# Nanobody variants against an Entamoeba ricin B lectin domain-containing protein

The target, a ricin B lectin domain-containing protein from Entamoeba: MNKKPPVYQIKSAGCKQYVVDIGEDNELIISSMRRKSQLFLLIDGRIINSQTGKVLSVHNDGSGRLEIVQKEKALTEDELWIVEENNREGSIIYNKKYSNRCITVEEGVYCDDSSLILEPYDGSKNQRFWFHCKKRKN

The starting nanobody, numbered sequentially rather than by an antibody scheme: QWQLVESGGGLVQAGGSLRLSCTASGFTISDVDFGWYRQTAGNEREWVANIDSGGSTTYADSVKGRFTISRDNAKNTVYLQMNSLKPEDTAVYYCAADYGGVIIIRHWGQGTPVTVSS

In silico complex, binder last:
């Protein structure tokens, strides 16, 4: 317990230049730039931003569009993420509350600040990600 | 070493019933969520049903009212009771378990084929 836990970048498998990041309004986005806001801890099924301490969760405004955001930990099921690994193509990241929906680059648009949402899995590369471990020093 | 083994698949006439089993080895299922999925050649897997560790269930609209997912933690087994089977239910059926420590991993069985003849 003397070492800091590892942190991860979450890289898009559909376009390796883009990693998961946090936007100005706590929304999950992709970015081609490299920032400390792109480092996450994986703890007890939660994905936690290492800079803010907030957990990844789901914002549901009732429109049918499920936006991924960071929030204060509330111990709810939409903070829990389930990973289907594939060492060749990248992992699919499902939400426990919305269990048939996974993290998706919206409409497959690879630009800085493109949104991440939950959609049913359909086999598309915009639903696949790599967890890239970044060892931290004490 | 973790393993999930499906059984109970086979050939059945339309309107008939089958009961699929998914037995876990290498872990205890008491705190584990399970799902059943199905896949036809050339298509992505389709979600069928979920059961959480507390026994709460959800179903795809295409199977609601015909299929029942259940669990027997003492036998380390999850079941899919499939009634009123249709030719459209023909697929390979897979169980999946969501289990792990620091991250939750979805683990898959090898699948059991189901054929529903008209």
């Amino acid at each position: 317990m003397n070492k800091k836990p590892p942190v991860y970048q979450i890289k898009s498998a559909g376009c390796k230049q883009y990693v998961v990041d946090i936007g100005e309004d706590n929304e999950l986005i992709i970015s081609s730039m490299r920032r400390k806001s792109q480092l996450f801890l994986l703890i007890d099924g939660r994905i936690i931003n290492s800079q803010t301490g907030k957990v990844l969760s789901v914002h549901n405004d009732g429109s049918g569009r499920l936006e991924i955001v960071q929030k204060e930990k509330a111990l709810t099921e939409d903070e829990l993420w389930i990973v289907e690994e594939n060492n060749r193509e990248g992992s699919i990241i499902y939400n426990k509350k919305y269990s048939n929906r996974c993290i998706t680059v919206e409409e497959g648009v690879y630009c800085d600040d493109s949104s991440l949402i939950l959609e049913p899995y359909d086999g598309s590369k915009n639903q696949r990600f790599w967890f890239h471990c970044k060892k931290r020093k004490n | 070493q973790w393993q999930l083994v499906e059984s109970g698949g086979g050939l059945v006439q339309a309107g008939g019933s089958l009961r699929l089993s998914c037995t876990a080895s290498g872990f205890t299922i008491s705190d584990v969520d399970f799902g059943w999925y199905r896949q036809t050649a050339g298509n992505e897997r389709e979600w069928v049903a979920n059961i959480d560790s507390g026994g709460s269930t959800t179903y795809a609209d295409s199977v609601k009212g015909r299929f029942t997912i259940s669990r027997d933690n003492a036998k380390n087994t999850v079941y899919l009771q499939m009634n009123s089977l249709k030719p459209e239910d023909t697929a390979v059926y897979y169980c999946a378990a969501d289990y792990g420590g620091v991250i939750i991993i979805r683990h898959w069985g090898q699948g059991t084929p189901v054929t529903v003849s008209s």

All structures and outcomes here were computed, and none was measured.

## 1. p.Asp33Glu

The first replacement lengthened the binder's Asp33, in CDR1, which formed a salt bridge with target Lys96. The candidate was predicted to bind worse than the starting design and could not be placed reliably on the target. Since the charge was preserved, the reach of the side chain probably mattered.

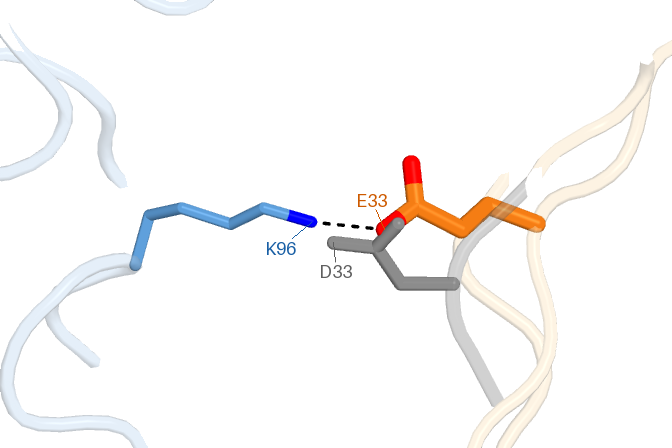
Binder p.Asp33Glu beside target Lys96, with the old side chain gray, the new one orange and the target blue. Only one of the repeated predictions is pictured each time, with dashes for its possible hydrogen bonds; the text goes by what most predictions agree on, which may be fewer bonds.

## 2. p.Asp98Trp

In the binder's CDR3, Asp98 rested against Ile82 on a target strand and was changed to tryptophan. Predicted binding was far worse, with no dependable model of the complex. Although isoleucine is a reasonable partner for an aromatic ring, there may have been no room for one here.

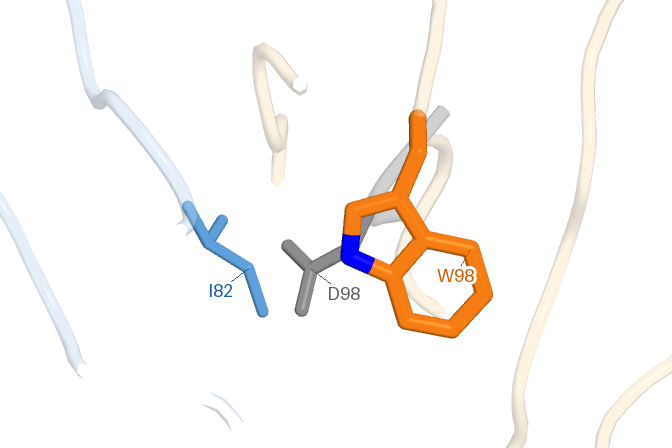
Binder p.Asp98Trp with target Ile82.

## 3. p.Asn50Asp

Asn50, in the binder's CDR2, only grazed target Ser99; aspartate kept its shape and added a negative charge. This candidate was predicted to bind worse. Its placement was uncertain, but a carboxylate may have lost water at the interface without finding a compensating partner.

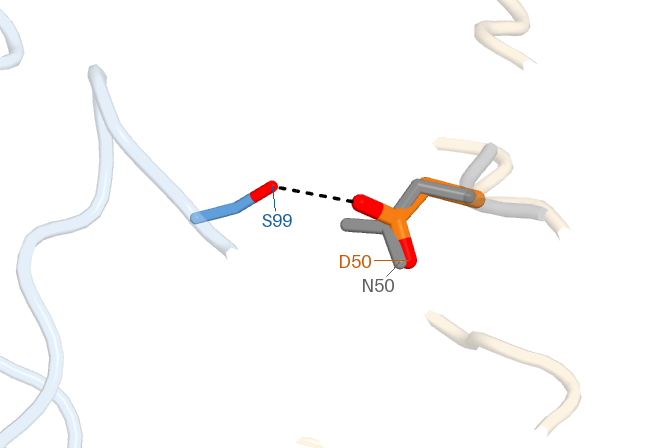
Binder p.Asn50Asp with target Ser99.

## 4. p.Asp98Tyr and p.Ile104Ala

Binder Asp98, against target Ile82, became tyrosine, while Ile104 became alanine. Ile104 had lain against target Gly45 and Ile82, its backbone hydrogen-bonded to that of Val83. The pair was predicted to bind far worse and gave no trustworthy structure. Crowding at 98 or lost packing at 104 could each have been responsible, and the starting design remained the best so far.

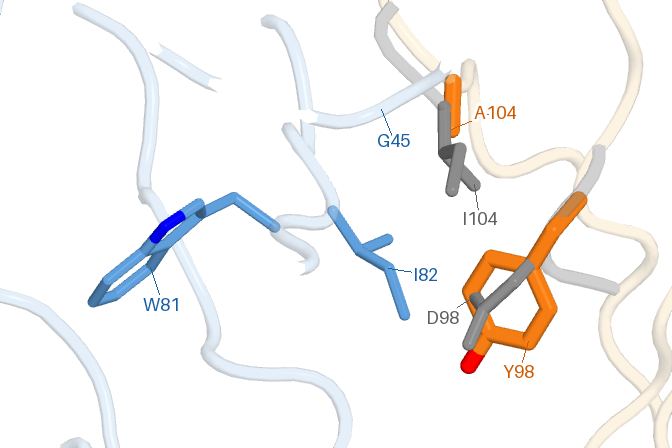
Binder p.Ile104Ala and p.Asp98Tyr with target Gly45, Trp81 and Ile82.

## 5. p.Asp52Asn

The binder's Asp52, in CDR2, sat close to another negative charge, target Glu77. With neutral asparagine in its place, the candidate was predicted to bind better and became the best design so far. Asn52 made no persistent contact with the target, so the gain most likely came from relieving repulsion. The replacement was carried forward.

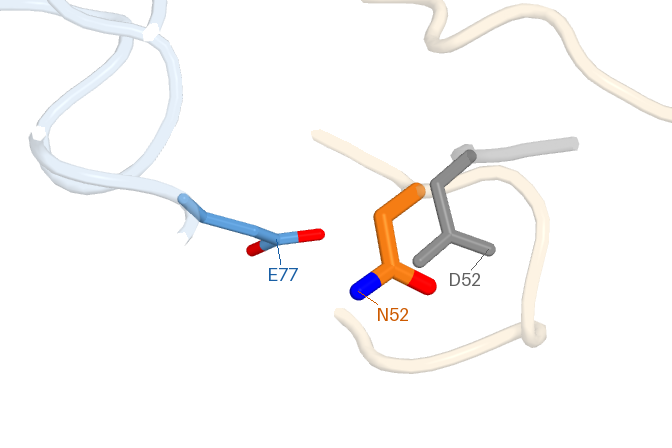
Binder p.Asp52Asn with target Glu77.

## 6. p.Asp33Trp and p.Ile104Tyr

Aromatic residues replaced binder Asp33, the partner of target Lys96, and binder Ile104, which touched target Gly45 and Ile82. The result was predicted to bind worse than candidate 5.

Trp33 lay against target Leu80 and Lys96, without the salt bridge. Tyr104 kept the old contacts and also reached Leu80. Elsewhere, binder Ile103 exchanged target Leu42 for Ile47 and Trp81, and binder Glu44 lost its hydrogen bond to target Tyr121. The added packing apparently did not repay the lost polar interactions, though neither replacement could be blamed alone.

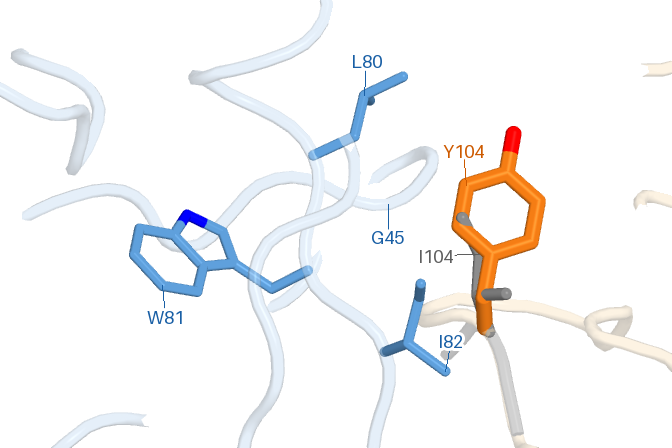
Binder p.Ile104Tyr with target Gly45, Leu80, Trp81 and Ile82.

## 7. p.Ile103Phe

Binder Ile103 sat on a hydrophobic patch formed by target Leu42 and Val83. The phenylalanine version was predicted to bind worse. Its ring kept those neighbours and reached target Phe131, and binder Trp108 gained a hydrogen bond to target Glu84. However, binder Val102 lost its backbone hydrogen bond with target Asp44, suggesting that fitting the ring disturbed the adjacent main chain.

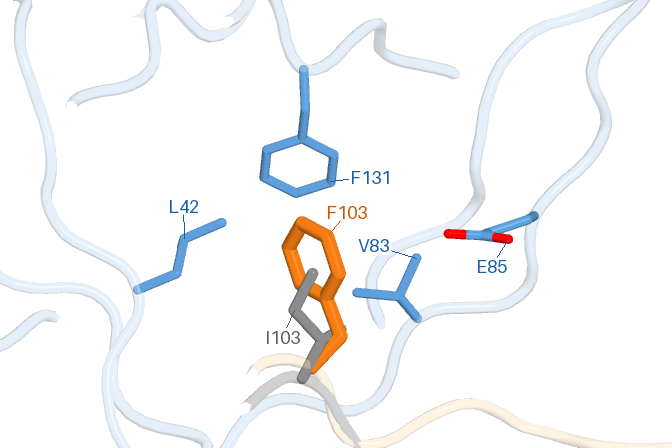
Binder p.Ile103Phe with target Leu42, Val83, Glu85 and Phe131.

## 8. p.Asn50His and p.Ile103Arg

Histidine replaced binder Asn50, which brushed target Ser99, and arginine replaced binder Ile103 on target Leu42 and Val83. This combination was predicted to bind better, and both replacements joined Asn52 in the best design so far.

His50 now pressed against Ser99 and hydrogen-bonded to it. Arg103 lay along target Leu42 and Phe131 and formed a salt bridge with Glu85, as suits a side chain with a hydrocarbon stem and a charged tip. Either site, or both, could have supplied the gain.

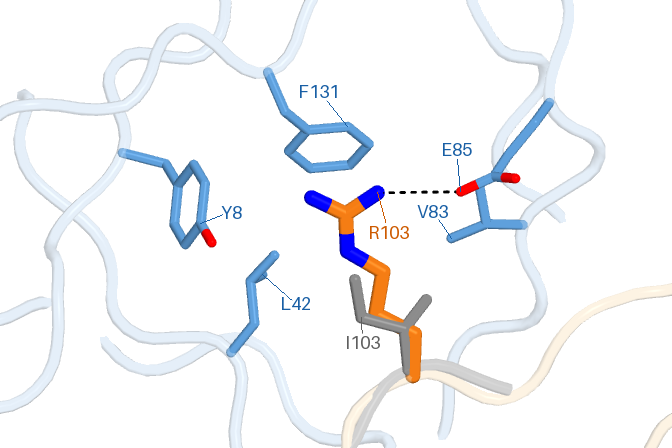
Binder p.Ile103Arg with target Tyr8, Leu42, Val83, Glu85 and Phe131.

## 9. p.Gly101Ser and p.Ile104Ser

Serine went in at binder Gly101, which skimmed target Asp44 and Gly45, and at binder Ile104, which covered target Gly45 and Ile82. Against candidate 8, this one was predicted to bind far worse, and no convincing complex emerged. A small polar residue at 104 plausibly gave up hydrophobic packing, while losing glycine may have restricted the loop.

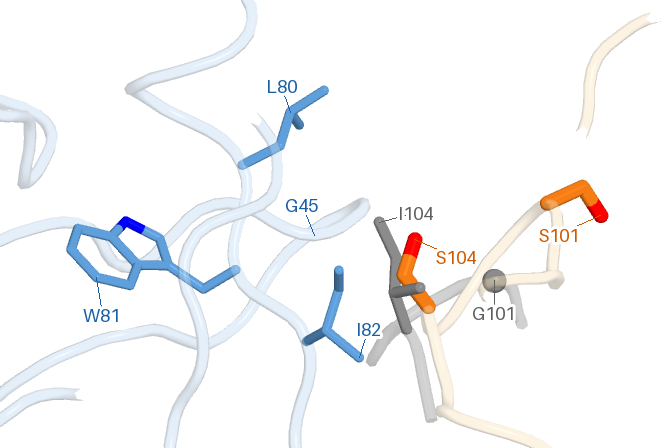
Binder p.Ile104Ser and p.Gly101Ser with target Gly45, Leu80, Trp81 and Ile82.

## 10. p.Asp98Ala and p.Gly101Tyr

This candidate trimmed binder Asp98, beside target Ile82, to alanine and put tyrosine at binder Gly101, at the edge of target Asp44 and Gly45. It was predicted to bind far worse, with a structure too uncertain to interpret. Both original residues may have helped shape CDR3, or the tyrosine may simply have collided with the target loop.

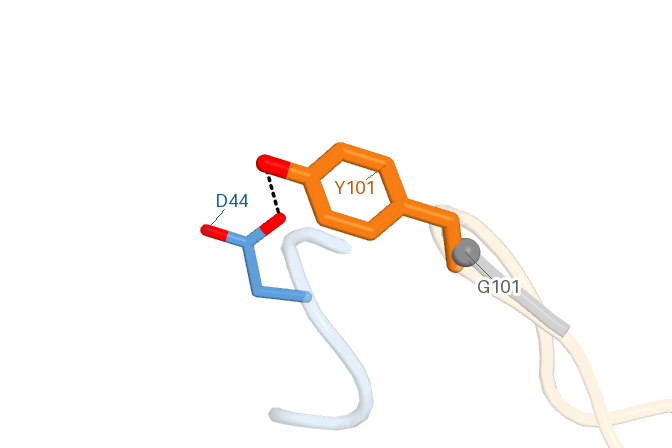
Binder p.Gly101Tyr with target Asp44.

## 11. p.Gly101Asn and p.Arg103Leu

Binder Gly101, in glancing contact with target Asp44 and Gly45, became asparagine. Binder Arg103, which touched target Leu42 and Phe131 and paired with Glu85, became leucine. Predicted binding was worse.

Asn101 made a backbone hydrogen bond with Asp44, and Leu103 settled against target Leu42, Val83 and Phe131. The salt bridge was gone, however, as were the hydrogen bonds from binder His50 to target Ser99 and from binder Arg106 to that serine's backbone. Those losses probably outweighed the local gains.

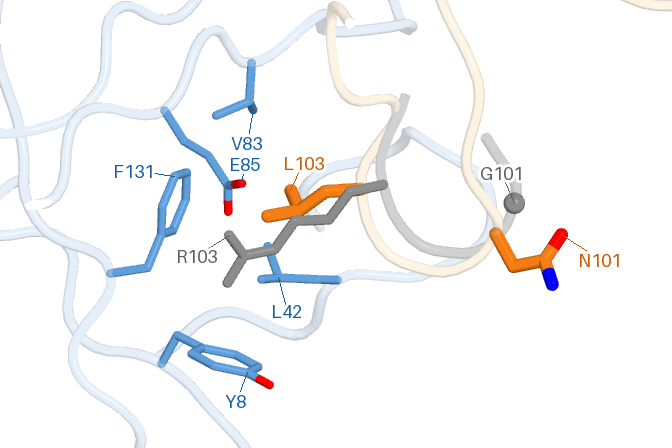
Binder p.Arg103Leu and p.Gly101Asn with target Tyr8, Leu42, Val83, Glu85 and Phe131.

## 12. p.Arg103Glu and p.Ile105Val

Both replacements faced target Glu85: binder Arg103, its salt-bridge partner, became glutamate, and binder Ile105, which leaned on it, became valine. The candidate was predicted to bind far worse and had no well-defined position on the target. Repulsion between the glutamates was the likeliest explanation, although the shorter side chain at 105 may have contributed.

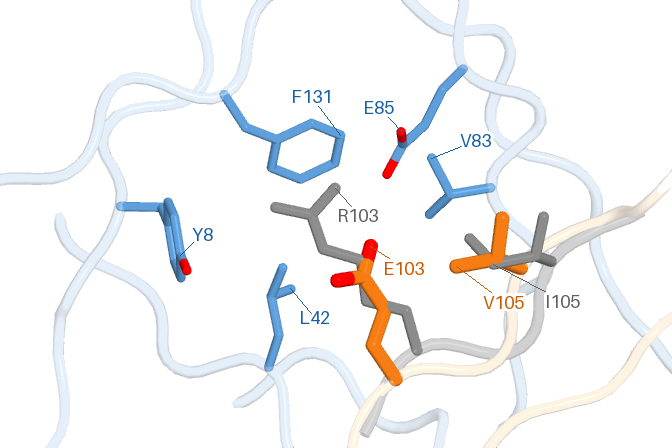
Binder p.Arg103Glu and p.Ile105Val with target Tyr8, Leu42, Val83, Glu85 and Phe131.

## 13. p.Ile104Ser

Here serine was the only change, replacing binder Ile104 over target Gly45 and Ile82, where the backbone paired with Val83. This candidate was predicted to bind far worse, without a reliable bound structure. The replacement was therefore damaging even without the Ser101 of candidate 9. Serine can make the same backbone bonds, so the hydrophobic side chain was probably what held this segment in place.

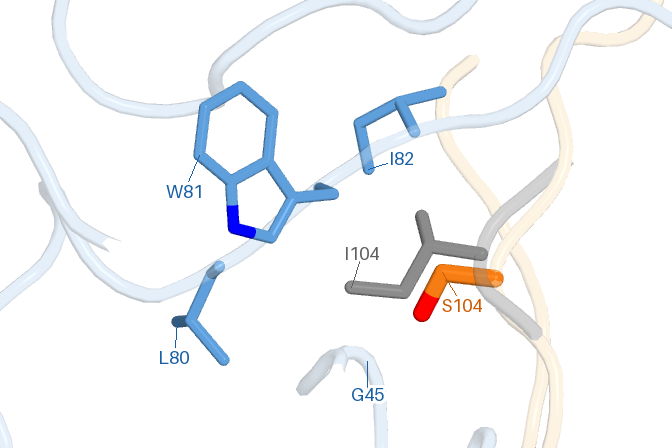
Binder p.Ile104Ser with target Gly45, Leu80, Trp81 and Ile82.

## 14. p.Asp33Phe and p.Gly101Ser

Phenylalanine replaced binder Asp33, paired with target Lys96, and serine replaced binder Gly101, next to target Asp44 and Gly45. Together they gave a nanobody predicted to bind far worse, whose contacts could not be assigned. Phenylalanine cannot form the salt bridge, and serine may have strained the loop, but their shares could not be separated.

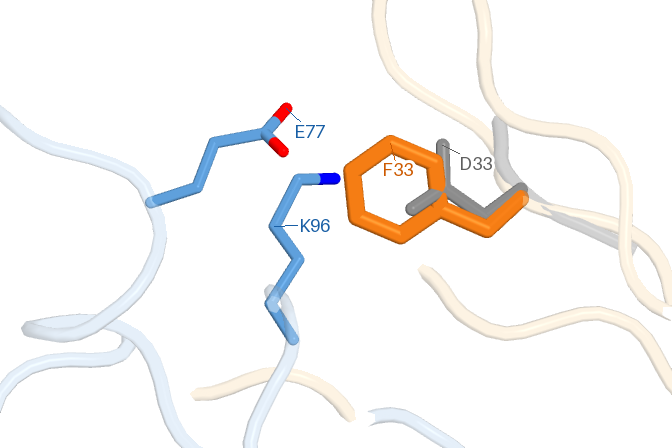
Binder p.Asp33Phe, superimposed on the earlier design's pose, with target Glu77 and Lys96.

## 15. p.Val102Phe and p.Ile105Ser

Binder Val102, which touched target Leu42 and made backbone hydrogen bonds with Asp44 and Gly45, became phenylalanine. Binder Ile105, against target Glu85, became serine. The candidate was predicted to bind worse, leaving candidate 8 the best design so far. Phe102 merely reproduced valine's contacts, while Ser105 only brushed target Ile82 and Val83. Lost packing at 105 seemed the more likely cause.

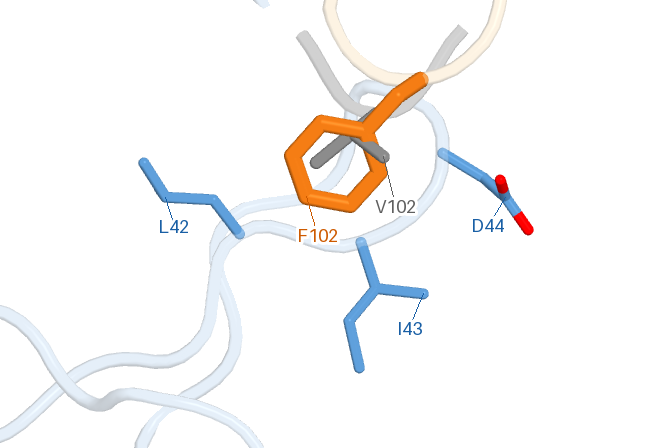
Binder p.Val102Phe with target Leu42, Ile43 and Asp44.

## 16. p.Arg103Ile and p.Ile104Leu

Binder Arg103, in contact with target Leu42, Phe131 and Glu85, returned to isoleucine, and binder Ile104, on target Gly45 and Ile82, became leucine. This pair was predicted to bind better and was carried forward in the best design so far.

Ile103 gave up the salt bridge but nestled among target Leu42, Gly45, Ile47, Trp81 and Val83. Leu104 still covered Ile82, and its backbone now hydrogen-bonded with Trp81 as well as Val83. Leucine branches farther from the main chain than isoleucine, which may have allowed closer strand pairing and a deeper seat for Ile103.

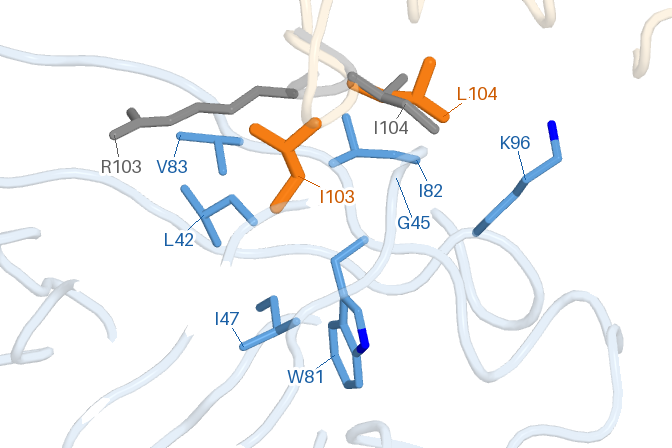
Binder p.Arg103Ile and p.Ile104Leu with target Leu42, Gly45, Ile47, Trp81, Ile82, Val83 and Lys96.

## 17. p.His50Phe and p.Leu104Ile

Phenylalanine replaced binder His50, which hydrogen-bonded to target Ser99. Binder Leu104, lying on target Ile82 and paired with the backbone of Trp81 and Val83, reverted to isoleucine. Compared with candidate 16, the result was predicted to bind far worse.

Phe50 touched Ser99 but could not hydrogen-bond to it. Ile104 regained target Gly45 but lost the backbone bond to Trp81, and binder Ile103 withdrew from target Gly45, Ile47 and Trp81. New packing of binder Arg106 on Ile82 apparently did not compensate. This supported the idea that Leu104 helped seat its neighbour, though the change at 50 may also have been costly.

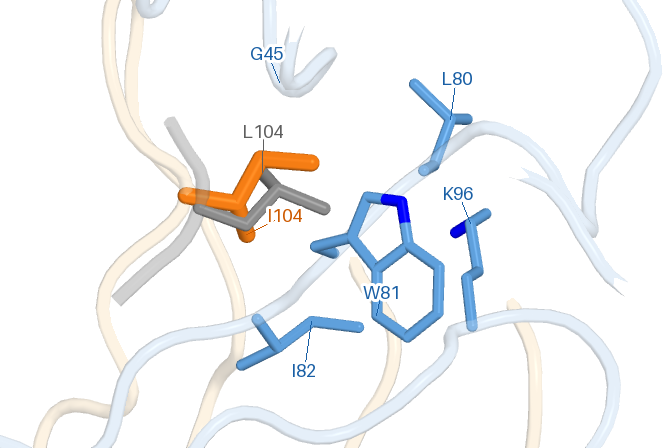
Binder p.Leu104Ile with target Gly45, Leu80, Trp81, Ile82 and Lys96.

## The final design and what the target favored

Candidate 16 was the best overall: QWQLVESGGGLVQAGGSLRLSCTASGFTISDVDFGWYRQTAGNEREWVAHINSGGSTTYADSVKGRFTISRDNAKNTVYLQMNSLKPEDTAVYYCAADYGGVILIRHWGQGTPVTVSS

It differed from the start by p.Asn50His, p.Asp52Asn and p.Ile104Leu and was predicted to bind far better, although confidence in its modelled interface was only moderate.

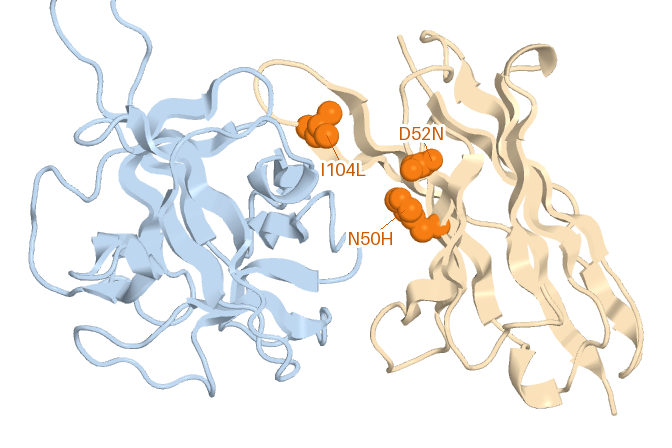
The final complex, with the target pale blue, the binder pale orange and side chains that differ from the start as orange spheres.

The predictions favored a binder whose CDR3 residues 102 to 106 ran along the target's Trp81 to Glu85 segment, with backbone hydrogen bonds to Trp81, Val83 and the loop at Asp44 and Gly45. Medium-sized aliphatic side chains suited binder positions 102 to 105, and Ile103 with Leu104 was the best combination tried. Arginine at 103, reaching target Glu85, was a workable alternative alongside Ile104.

Around that core, they favored a short acid at binder position 33 for target Lys96, a hydrogen-bonding histidine at 50 for target Ser99, and a neutral residue at 52 near target Glu77. Binder Glu44, Trp47, Arg106 and Trp108 also contacted the target but were never varied.

The predictions argued against a small polar residue at binder position 104, extra bulk at 98, phenylalanine at 103, and acids at 50, 52 and probably 103. They also favored keeping Gly101 and Ile105, though those were only ever replaced alongside other residues. Larger side chains that added contacts were not rewarded when a salt bridge or backbone hydrogen bond was lost in exchange.